# Antibody Fv variants against a DUF6457 domain-containing protein

The target was a DUF6457 domain-containing protein from Actinomycetes.

Target sequence: MTVLDDWVTAACAELGLDPGQVPVPAVLDLARDVAHQVLRPGAPVTAYLLGLAVGRGADPAATAARLSELAGTWPVELGGDPHPRSDPDGPVRD

Starting Fv, numbered sequentially along each chain: VH: QVQLVQSGAEVKKPGASVKVSCKAFGYTFTSSVMHWVRQAPGQGLEWVGWINLTYGWTRYAQKFQGRVTMTRDTSISTAYMELSRLRSDDTAVYYCARGHPYHWRVFGSWGQGTMVTVSS VL: DIQMTQSPSSVSASVGDRVTIACQASQYIENDLNWYQQRPGKAPQLLIYKASTLQSGVPSRFSGSGSGTDFTLTINSLQPEDFATYYCQQFYDPSLTFGGGTKLEIK

Here is the predicted structure of the unmutated complex.
Amino acid sequence: MTVLDDWVTAACAELGLDPGQVPVPAVLDLARDVAHQVLRPGAPVTAYLLGLAVGRGADPAATAARLSELAGTWPVELGGDPHPRSDPDGPVRD
Amino acid sequence: QVQLVQSGAEVKKPGASVKVSCKAFGYTFTSSVMHWVRQAPGQGLEWVGWINLTYGWTRYAQKFQGRVTMTRDTSISTAYMELSRLRSDDTAVYYCARGHPYHWRVFGSWGQGTMVTVSS
Amino acid sequence: DIQMTQSPSSVSASVGDRVTIACQASQYIENDLNWYQQRPGKAPQLLIYKASTLQSGVPSRFSGSGSGTDFTLTINSLQPEDFATYYCQQFYDPSLTFGGGTKLEIK
């Protein structure tokens, strides 16, 4: 996406970051998973959490994938997300 | 490399249940989601559901709601799919498939398949 | 559920041909589409994910394109090992669905 690429380049310049290190597709996929499966405000919050973890040395792509998996498998009850499932033997919750 | 080894073929009568296992070998899990997909003879692929192997959370295709249960035993790296109230159109090869490392909804590695035959 | 329609259902081609297989979603799925190859008697194998990203180890003669509702898989310079059935699969919706498959046979 040309406009998004331009914005990321400019924002990275302002922050002194390398735009080549930004895994934009992975971040967008994660944001979508959180917005749809957990709740919409969680998307920007989760993107920030990813940045904190990466800043502490976590691998960006692997960390985004783990968070996307957590969000995408989240058993949501409310918050404008898909209808949650009830199960007597219940999955383990966070 | 992840190898997924499934339990052997099963022959069942209508109304019975079947439980298929899928064990990971040869490489440490880095993904916690296992999918199940089936294929009737001469037919296409049909997603049955997934289980988050770490937390036990599941989602099933609507067609299978109420008849399928997916479980796991993390101590032996094994996932299970149980299908109840079997009928002849449940005859199929059942595959387990592991999520791709960066895209868990992508089926990256597949088991060899388990043939389940339902006949009178 | 999102219905995935593949066309053609079967195609006959010769080694060296260029083959194009279509997949259409019943609604917008962005680029959340994967392609799998299944050789006779074998489990499916991932070819392409996210519409156009080749899985590691997949030959460059395979390519994927499209977004929204219309997607294509293209095989340039068909090889003997490419005779198989090809399936598309969407993951935009939590209920994952496959296309009906396209069988590629040797002419």

Every structure and outcome here was computed, and none was tested at the bench.

## Design 1: light Tyr92→Asp

Light Tyr92→Asp made essentially no difference to predicted binding. The tyrosine, in CDR-L3, only grazed target Arg32, and the aspartate did the same. An acid near an arginine can form a salt bridge, but none appeared here. The starting design remained the running best.

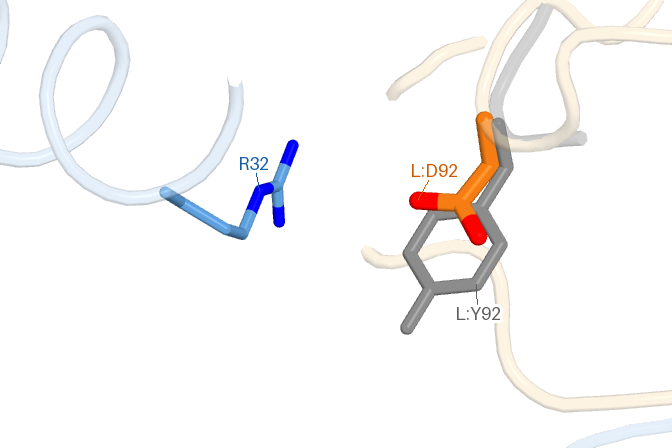
Light Tyr92→Asp near target Arg32, with the old binder laid onto the new pose, the old side chain gray, the new one orange and the target residue blue. Each close-up shows one of several predicted models, with close polar atoms joined by dashes; the text goes by what most predictions agree on, which may be fewer bonds.

## Design 2: light Glu30→Tyr

With light Glu30→Tyr in place, the variant was expected to match the running best. The CDR-L1 glutamate had formed a salt bridge with target Arg32, whereas the tyrosine found no lasting contact, and the pose shifted. Either that bridge was worth little or the new pose made up for it. The change was not kept.

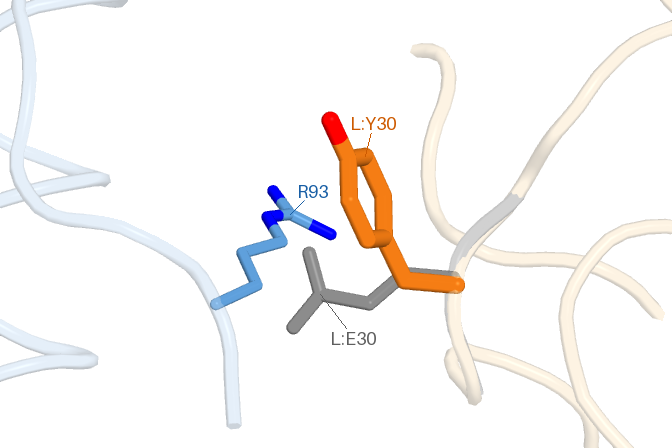
Light Glu30→Tyr and target Arg93, with the old binder laid onto the new pose.

## Design 3: heavy Trp104→Pro

Heavy Trp104→Pro, set against the running best, was at a large predicted disadvantage. This CDR-H3 tryptophan had rested against target Glu69, Gly72 and Thr73 and hydrogen-bonded to the backbone of target Ser68. The proline variant could not be placed reliably. Proline lacks the broad indole face, donates no hydrogen bond and constrains the backbone, so it probably cost both packing and loop shape. The tryptophan stayed.

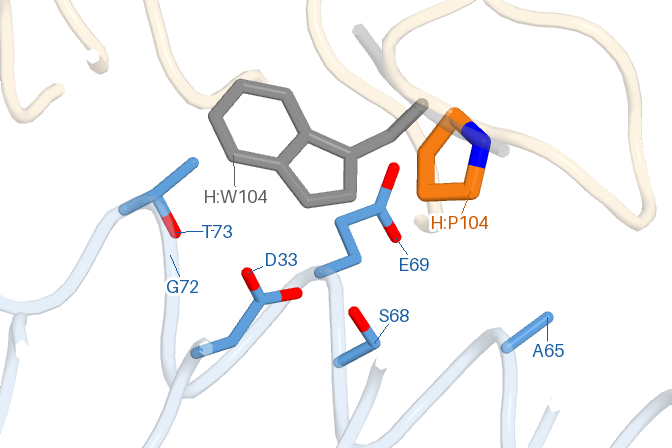
Heavy Trp104→Pro laid onto the earlier pose, with target Ser68, Glu69, Gly72 and Thr73.

## Design 4: heavy Ser32→Arg

Heavy Ser32→Arg left the Fv about as good a binder in the prediction. The CDR-H1 serine had hydrogen-bonded to target Glu69 through both backbone and side chain. Despite its complementary charge, the arginine only brushed that glutamate in a shifted pose. The serine's bonds therefore seemed dispensable, but the change brought no gain and was dropped.

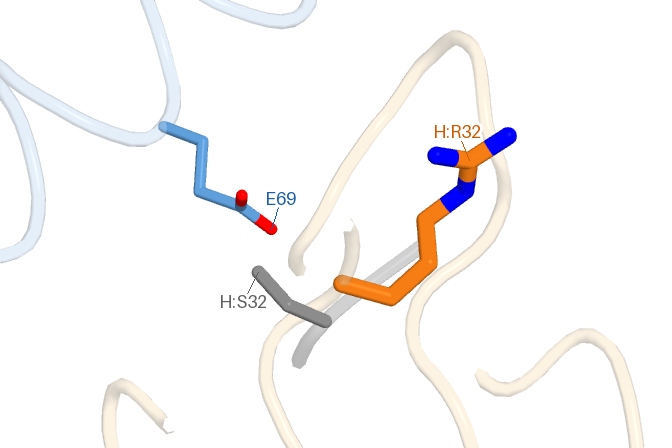
Heavy Ser32→Arg beside target Glu69.

## Design 5: heavy Arg59→Ser

When heavy Arg59→Ser was assessed, the Fv was predicted to fall far short of the running best. The arginine, in CDR-H2, had made only glancing contact with target Arg85, yet the serine variant had no convincing pose. So slight a contact did not explain so large a loss. The arginine was retained.

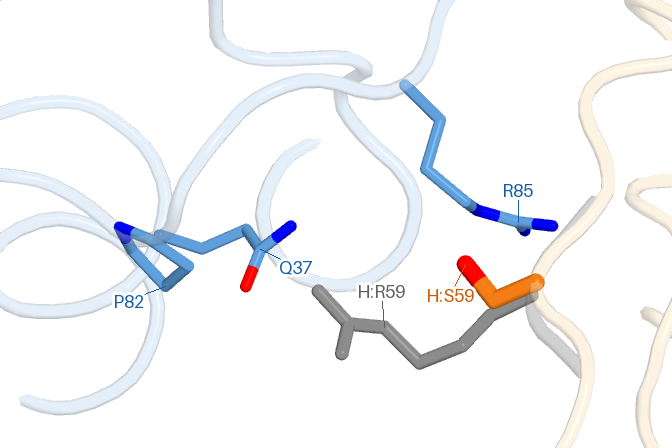
Heavy Arg59→Ser laid onto the earlier pose, with target Gln37, Pro82 and Arg85.

## Design 6: heavy Ser32→Tyr / heavy Trp57→Phe / light Phe91→Tyr

For heavy Ser32→Tyr / heavy Trp57→Phe / light Phe91→Tyr, predicted binding decreased. Heavy Ser32 had bonded to target Glu69, and heavy Trp57, in CDR-H2, had covered target Leu70, Thr73, Trp74 and Pro75, where a helix runs into a loop. Light Phe91, in CDR-L3, had no consistent partner. The variant's pose was too uncertain to read, and the loss could not be assigned to any one change. None was kept.

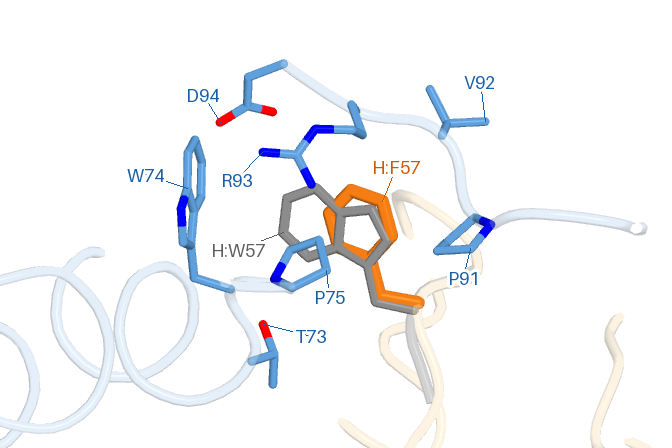
Heavy Trp57→Phe laid onto the earlier pose, with target residues including Thr73, Trp74 and Pro75.

## Design 7: light Phe91→Asp

With light Phe91→Asp in place, the variant was expected to outperform the running best. Neither the phenylalanine nor the aspartate held a stable contact with the target, so the contacts did not account for the gain. A negative charge in the neighborhood of target Arg32 may have helped at a distance, though no salt bridge formed. This variant became the running best.

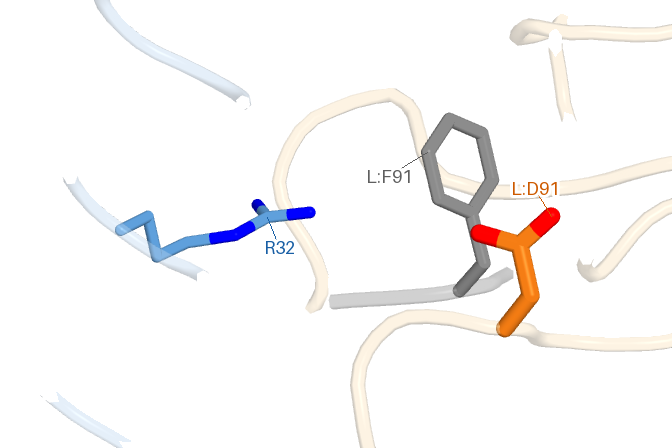
Light Phe91→Asp with target Arg32.

## Design 8: heavy Thr54→Lys / heavy Trp57→Phe / light Asp93→Lys

Between heavy Thr54→Lys / heavy Trp57→Phe / light Asp93→Lys and the running best, the predicted advantage went to the running best. Neither lysine, in CDR-H2 or CDR-L3, engaged the target steadily, nor had the residues they replaced. The phenylalanine kept target Trp74 and Pro75 and reached Leu78, but let go of Leu70 and Thr73.

As the pose moved, heavy Trp104 gained a backbone hydrogen bond to target Glu69, and heavy Arg105 bonded to target Gln37 and the Gly72 backbone. Heavy Val33, Tyr102 and Trp104 lost their packing against target Glu69, Ala61 and Gly72, respectively. The new polar contacts apparently did not repay that loss, though no single change could be blamed. All three were set aside.

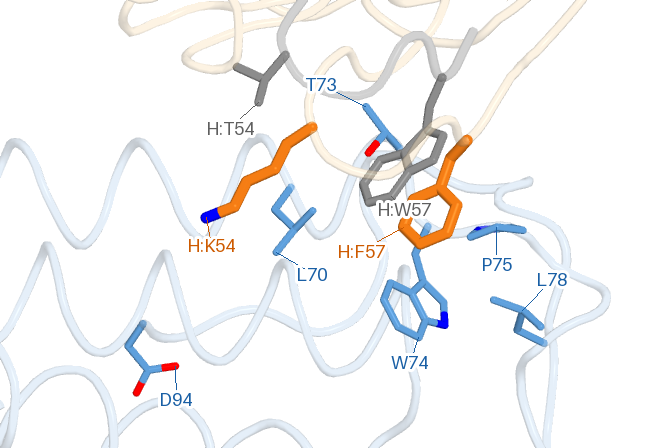
Heavy Trp57→Phe / heavy Thr54→Lys with target Leu70, Thr73, Trp74, Pro75 and Leu78.

## Design 9: heavy Ser32→Pro / heavy Val33→Thr / light Tyr92→Asp

Heavy Ser32→Pro / heavy Val33→Thr / light Tyr92→Asp left the Fv a stronger predicted binder. In the running best, heavy Ser32 only skimmed target Glu69, whereas the proline packed against it. Heavy Val33 had offered that glutamate a backbone hydrogen bond and nonpolar packing; threonine kept the backbone bond and traded the packing for a side-chain hydrogen bond. The pose shifted, and heavy Ser31 also bonded to the glutamate. Light position 92 had no persistent contact before or after.

Threonine is about the size of valine but carries a hydroxyl, so a better polar setting for the carboxylate was a plausible explanation, although no change was isolated. All three were carried forward with light Asp91.

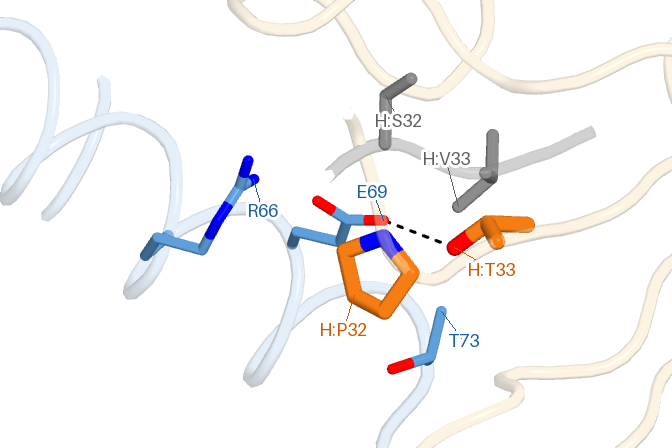
Heavy Val33→Thr / heavy Ser32→Pro with target Arg66, Glu69 and Thr73.

## Design 10: heavy Trp50→Asp / heavy Trp57→Val / heavy Trp104→Asn

On assessment, heavy Trp50→Asp / heavy Trp57→Val / heavy Trp104→Asn greatly underperformed the running best in predicted binding. All three tryptophans had converged on target Thr73, with heavy Trp57 and Trp104 also covering its neighbors. With smaller residues in their place, no credible pose emerged. Removing so much aromatic surface probably dismantled the cradle for the helix end, though each residue's share was unknown. The changes were discarded.

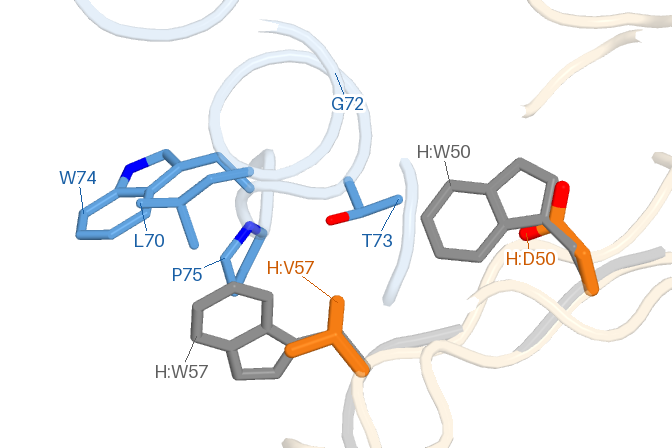
Heavy Trp57→Val / heavy Trp50→Asp laid onto the earlier pose, with target Leu70, Gly72, Thr73, Trp74 and Pro75.

## Design 11: heavy His100→Gln

The predicted effect of heavy His100→Gln was a decrease in binding. Neither residue at this CDR-H3 position touched the target consistently. The pose shifted and heavy Tyr102 picked up packing against target Ala65, which did not explain a loss. The histidine may have helped shape the loop from within, and it was retained.

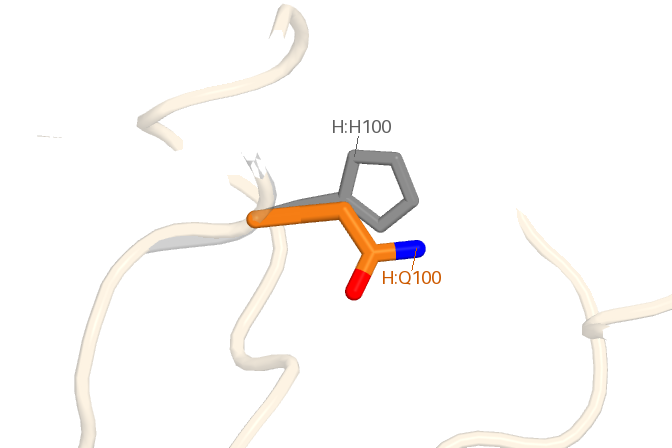
Heavy His100→Gln, with the old binder laid onto the new pose and no target residue near enough to draw.

## Design 12: heavy Trp57→Glu

If heavy Trp57→Glu were adopted, the running best was predicted to be by far the better binder. The indole had lain across target Leu70, Thr73, Trp74 and Pro75, while the glutamate variant settled into no dependable pose. This patch is largely nonpolar, so it probably offered a carboxylate little in return for shedding its water. The change was rejected.

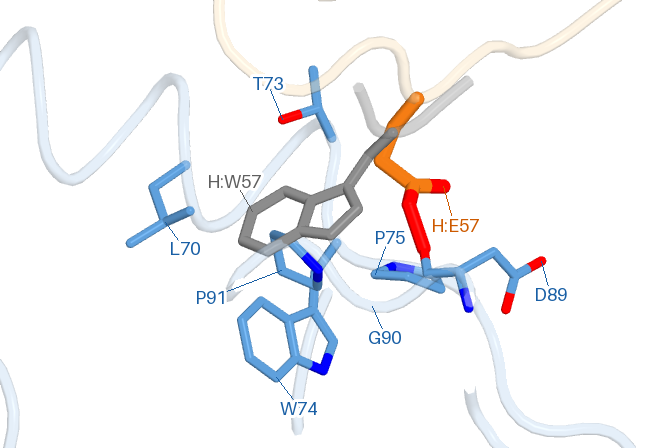
Heavy Trp57→Glu with target residues including Leu70, Thr73, Trp74 and Pro75.

## Design 13: light Leu96→Phe

Between light Leu96→Phe and the running best, the predicted advantage went to the variant. Neither side chain at this CDR-L3 position made lasting contact with the target. Elsewhere, heavy Arg59 gained a hydrogen bond to the backbone of target Trp74 and packing against target Pro82, and light Gln27 settled against target Pro88. Heavy Asn52 lost its packing against target Thr73.

This part of CDR-L3 usually lies where the heavy and light domains meet, so the larger ring may have adjusted how they presented their loops. The variant became the running best.

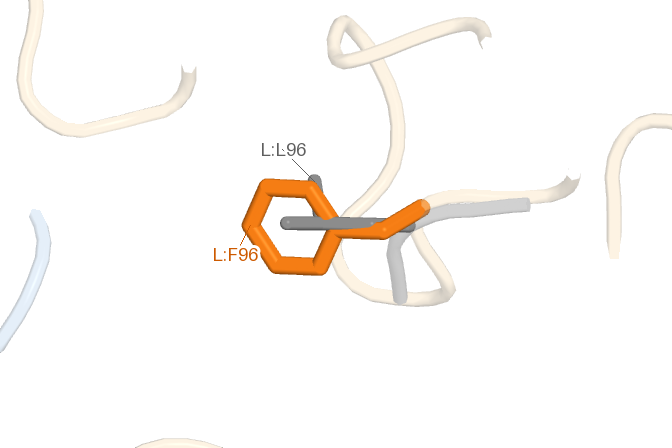
Light Leu96→Phe, with the old binder laid onto the new pose and no target residue within drawing range.

## Design 14: heavy Thr33→Arg

Heavy Thr33→Arg left the Fv a much weaker predicted binder. The threonine's backbone and side-chain hydrogen bonds to target Glu69 disappeared, and the arginine lay against target Thr73 instead. Heavy Asn52 regained packing there while heavy Trp104 lost it, and light Gln27 and Tyr28 lost contacts with target Pro88. Since valine and threonine had both fitted, the arginine was probably too long for the site, whatever its charge. The threonine stayed.

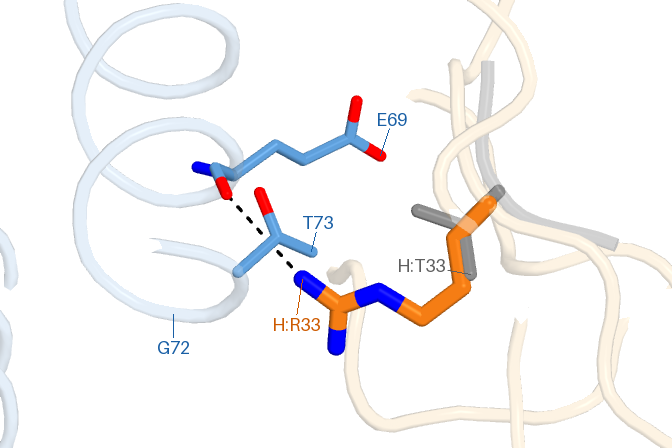
Heavy Thr33→Arg with target Glu69, Gly72 and Thr73.

## Design 15: heavy Tyr102→Met

When heavy Tyr102→Met was assessed, the Fv was predicted to perform much like the running best. Both side chains rested on target Ala61 and Ala62 from CDR-H3. These alanines present a shallow nonpolar surface, which apparently required neither a ring nor a hydroxyl. The running best kept its tyrosine.

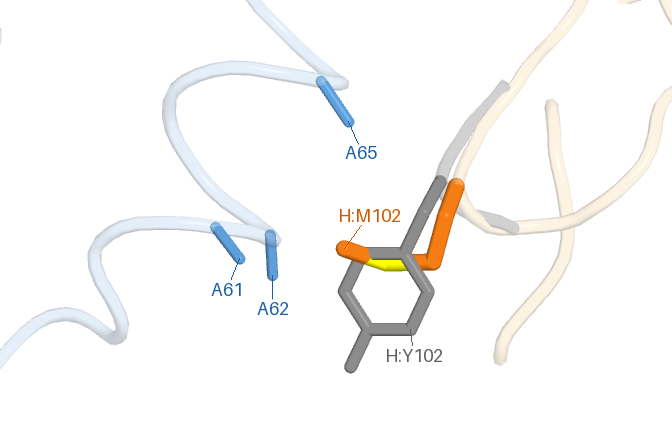
Heavy Tyr102→Met with target Ala61, Ala62 and Ala65.

## Design 16: heavy Trp57→Val

For heavy Trp57→Val, predicted binding fell sharply. Valine touched only target Pro75, giving up Leu70, Thr73 and Trp74. Heavy Arg59 lost its bond to the target Trp74 backbone, and light Gln27 and Tyr28 lost contacts with target Pro88, although heavy Pro32 gained packing against target Arg66. Being hydrophobic seemed insufficient without the reach to span the patch. The change was not kept.

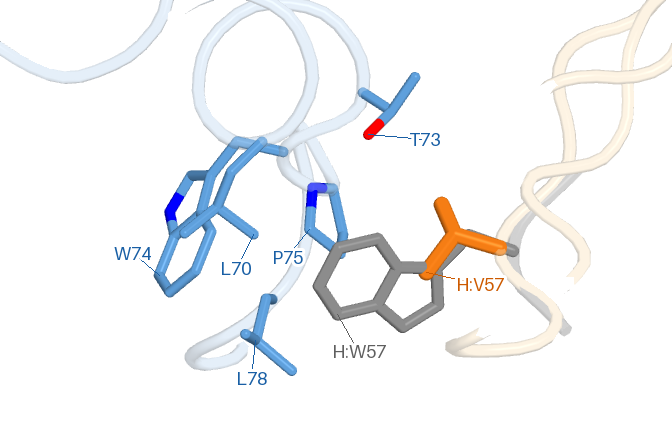
Heavy Trp57→Val with target Leu70, Thr73, Trp74, Pro75 and Leu78.

## Design 17: heavy Trp57→Phe

With heavy Trp57→Phe alone, the variant was expected to match the running best. The ring exchanged target Leu70 and Thr73 for Leu78 while holding Trp74 and Pro75. The same contacts of heavy Arg59 and light Gln27 and Tyr28 were lost as with valine, while heavy Pro32 packed against target Arg66 and the heavy Pro101 backbone hydrogen-bonded to it.

The contrast with valine and glutamate suggested that a broad aromatic face was what mattered. It also hinted that phenylalanine alone had not caused the losses in designs 6 and 8, although their backgrounds differed. The running best kept its tryptophan.

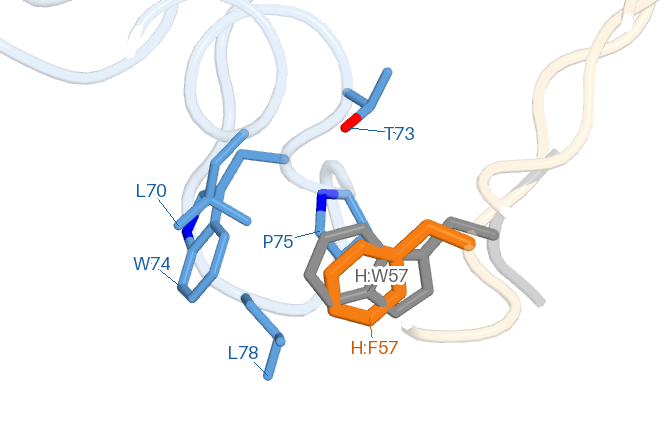
Heavy Trp57→Phe with target Leu70, Thr73, Trp74, Pro75 and Leu78.

## Design 18: heavy Arg59→Tyr

Heavy Arg59→Tyr against the running best was roughly a tie in predicted binding. The arginine had hydrogen-bonded to the backbone of target Gly72 and Trp74 and leaned on Pro82. Tyrosine merely grazed that proline, while heavy Trp57 gained packing against target Leu78. The hydrogen bonds thus seemed replaceable. Given the loss with serine in an earlier background, bulk may have mattered more than charge. The arginine stayed.

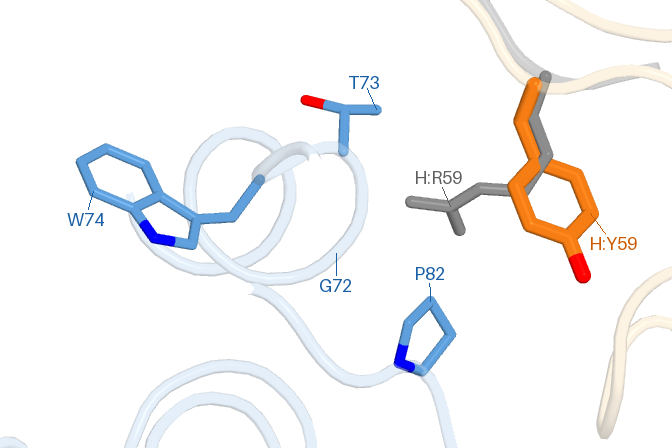
Heavy Arg59→Tyr with target Gly72, Thr73, Trp74 and Pro82.

## The best design and what the predictions favored

Design 13 was the best overall: VH: QVQLVQSGAEVKKPGASVKVSCKAFGYTFTSPTMHWVRQAPGQGLEWVGWINLTYGWTRYAQKFQGRVTMTRDTSISTAYMELSRLRSDDTAVYYCARGHPYHWRVFGSWGQGTMVTVSS VL: DIQMTQSPSSVSASVGDRVTIACQASQYIENDLNWYQQRPGKAPQLLIYKASTLQSGVPSRFSGSGSGTDFTLTINSLQPEDFATYYCQQDDDPSFTFGGGTKLEIK

It carried heavy Ser32→Pro / heavy Val33→Thr / light Phe91→Asp / light Tyr92→Asp / light Leu96→Phe. It was predicted to bind far better than the start, with moderate confidence in the modelled interface.

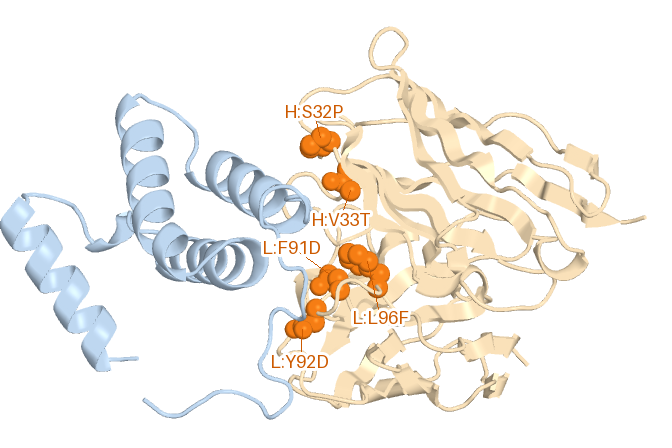
The whole final complex, with the target pale blue, the binder pale orange and the side chains that differ from the start as orange spheres.

The predictions favored a heavy chain that gripped the target from Glu69 to Pro75. Target Glu69 was best served by compact residues, with heavy Ser31 and Thr33 donating hydrogen bonds and heavy Pro32 packing alongside. Around target Thr73, the preferred arrangement combined heavy Trp50 and Trp104, a hydrogen bond from heavy Asn52, and tryptophan or phenylalanine at heavy 57. A large residue suited heavy 59, histidine was preferred to glutamine at heavy 100, and either tyrosine or methionine served at heavy 102.

In the light chain, the predictions favored aspartate at 91 and phenylalanine at 96, apparently for indirect reasons. In the final model, light Glu30 and Asp32 formed salt bridges with target Arg32 and Arg85, respectively, and light Tyr28 lay along the target loop around Pro88. Light Asp92 also hydrogen-bonded to target Arg85 and Ser86 there, although it had shown no such contacts when introduced.

The predictions disfavored a small or acidic residue at heavy 57, serine at heavy 59, proline at heavy 104 and a long basic side chain at heavy 33. Beside target Glu69, they rewarded close fit and hydrogen bonding over simply adding the opposite charge.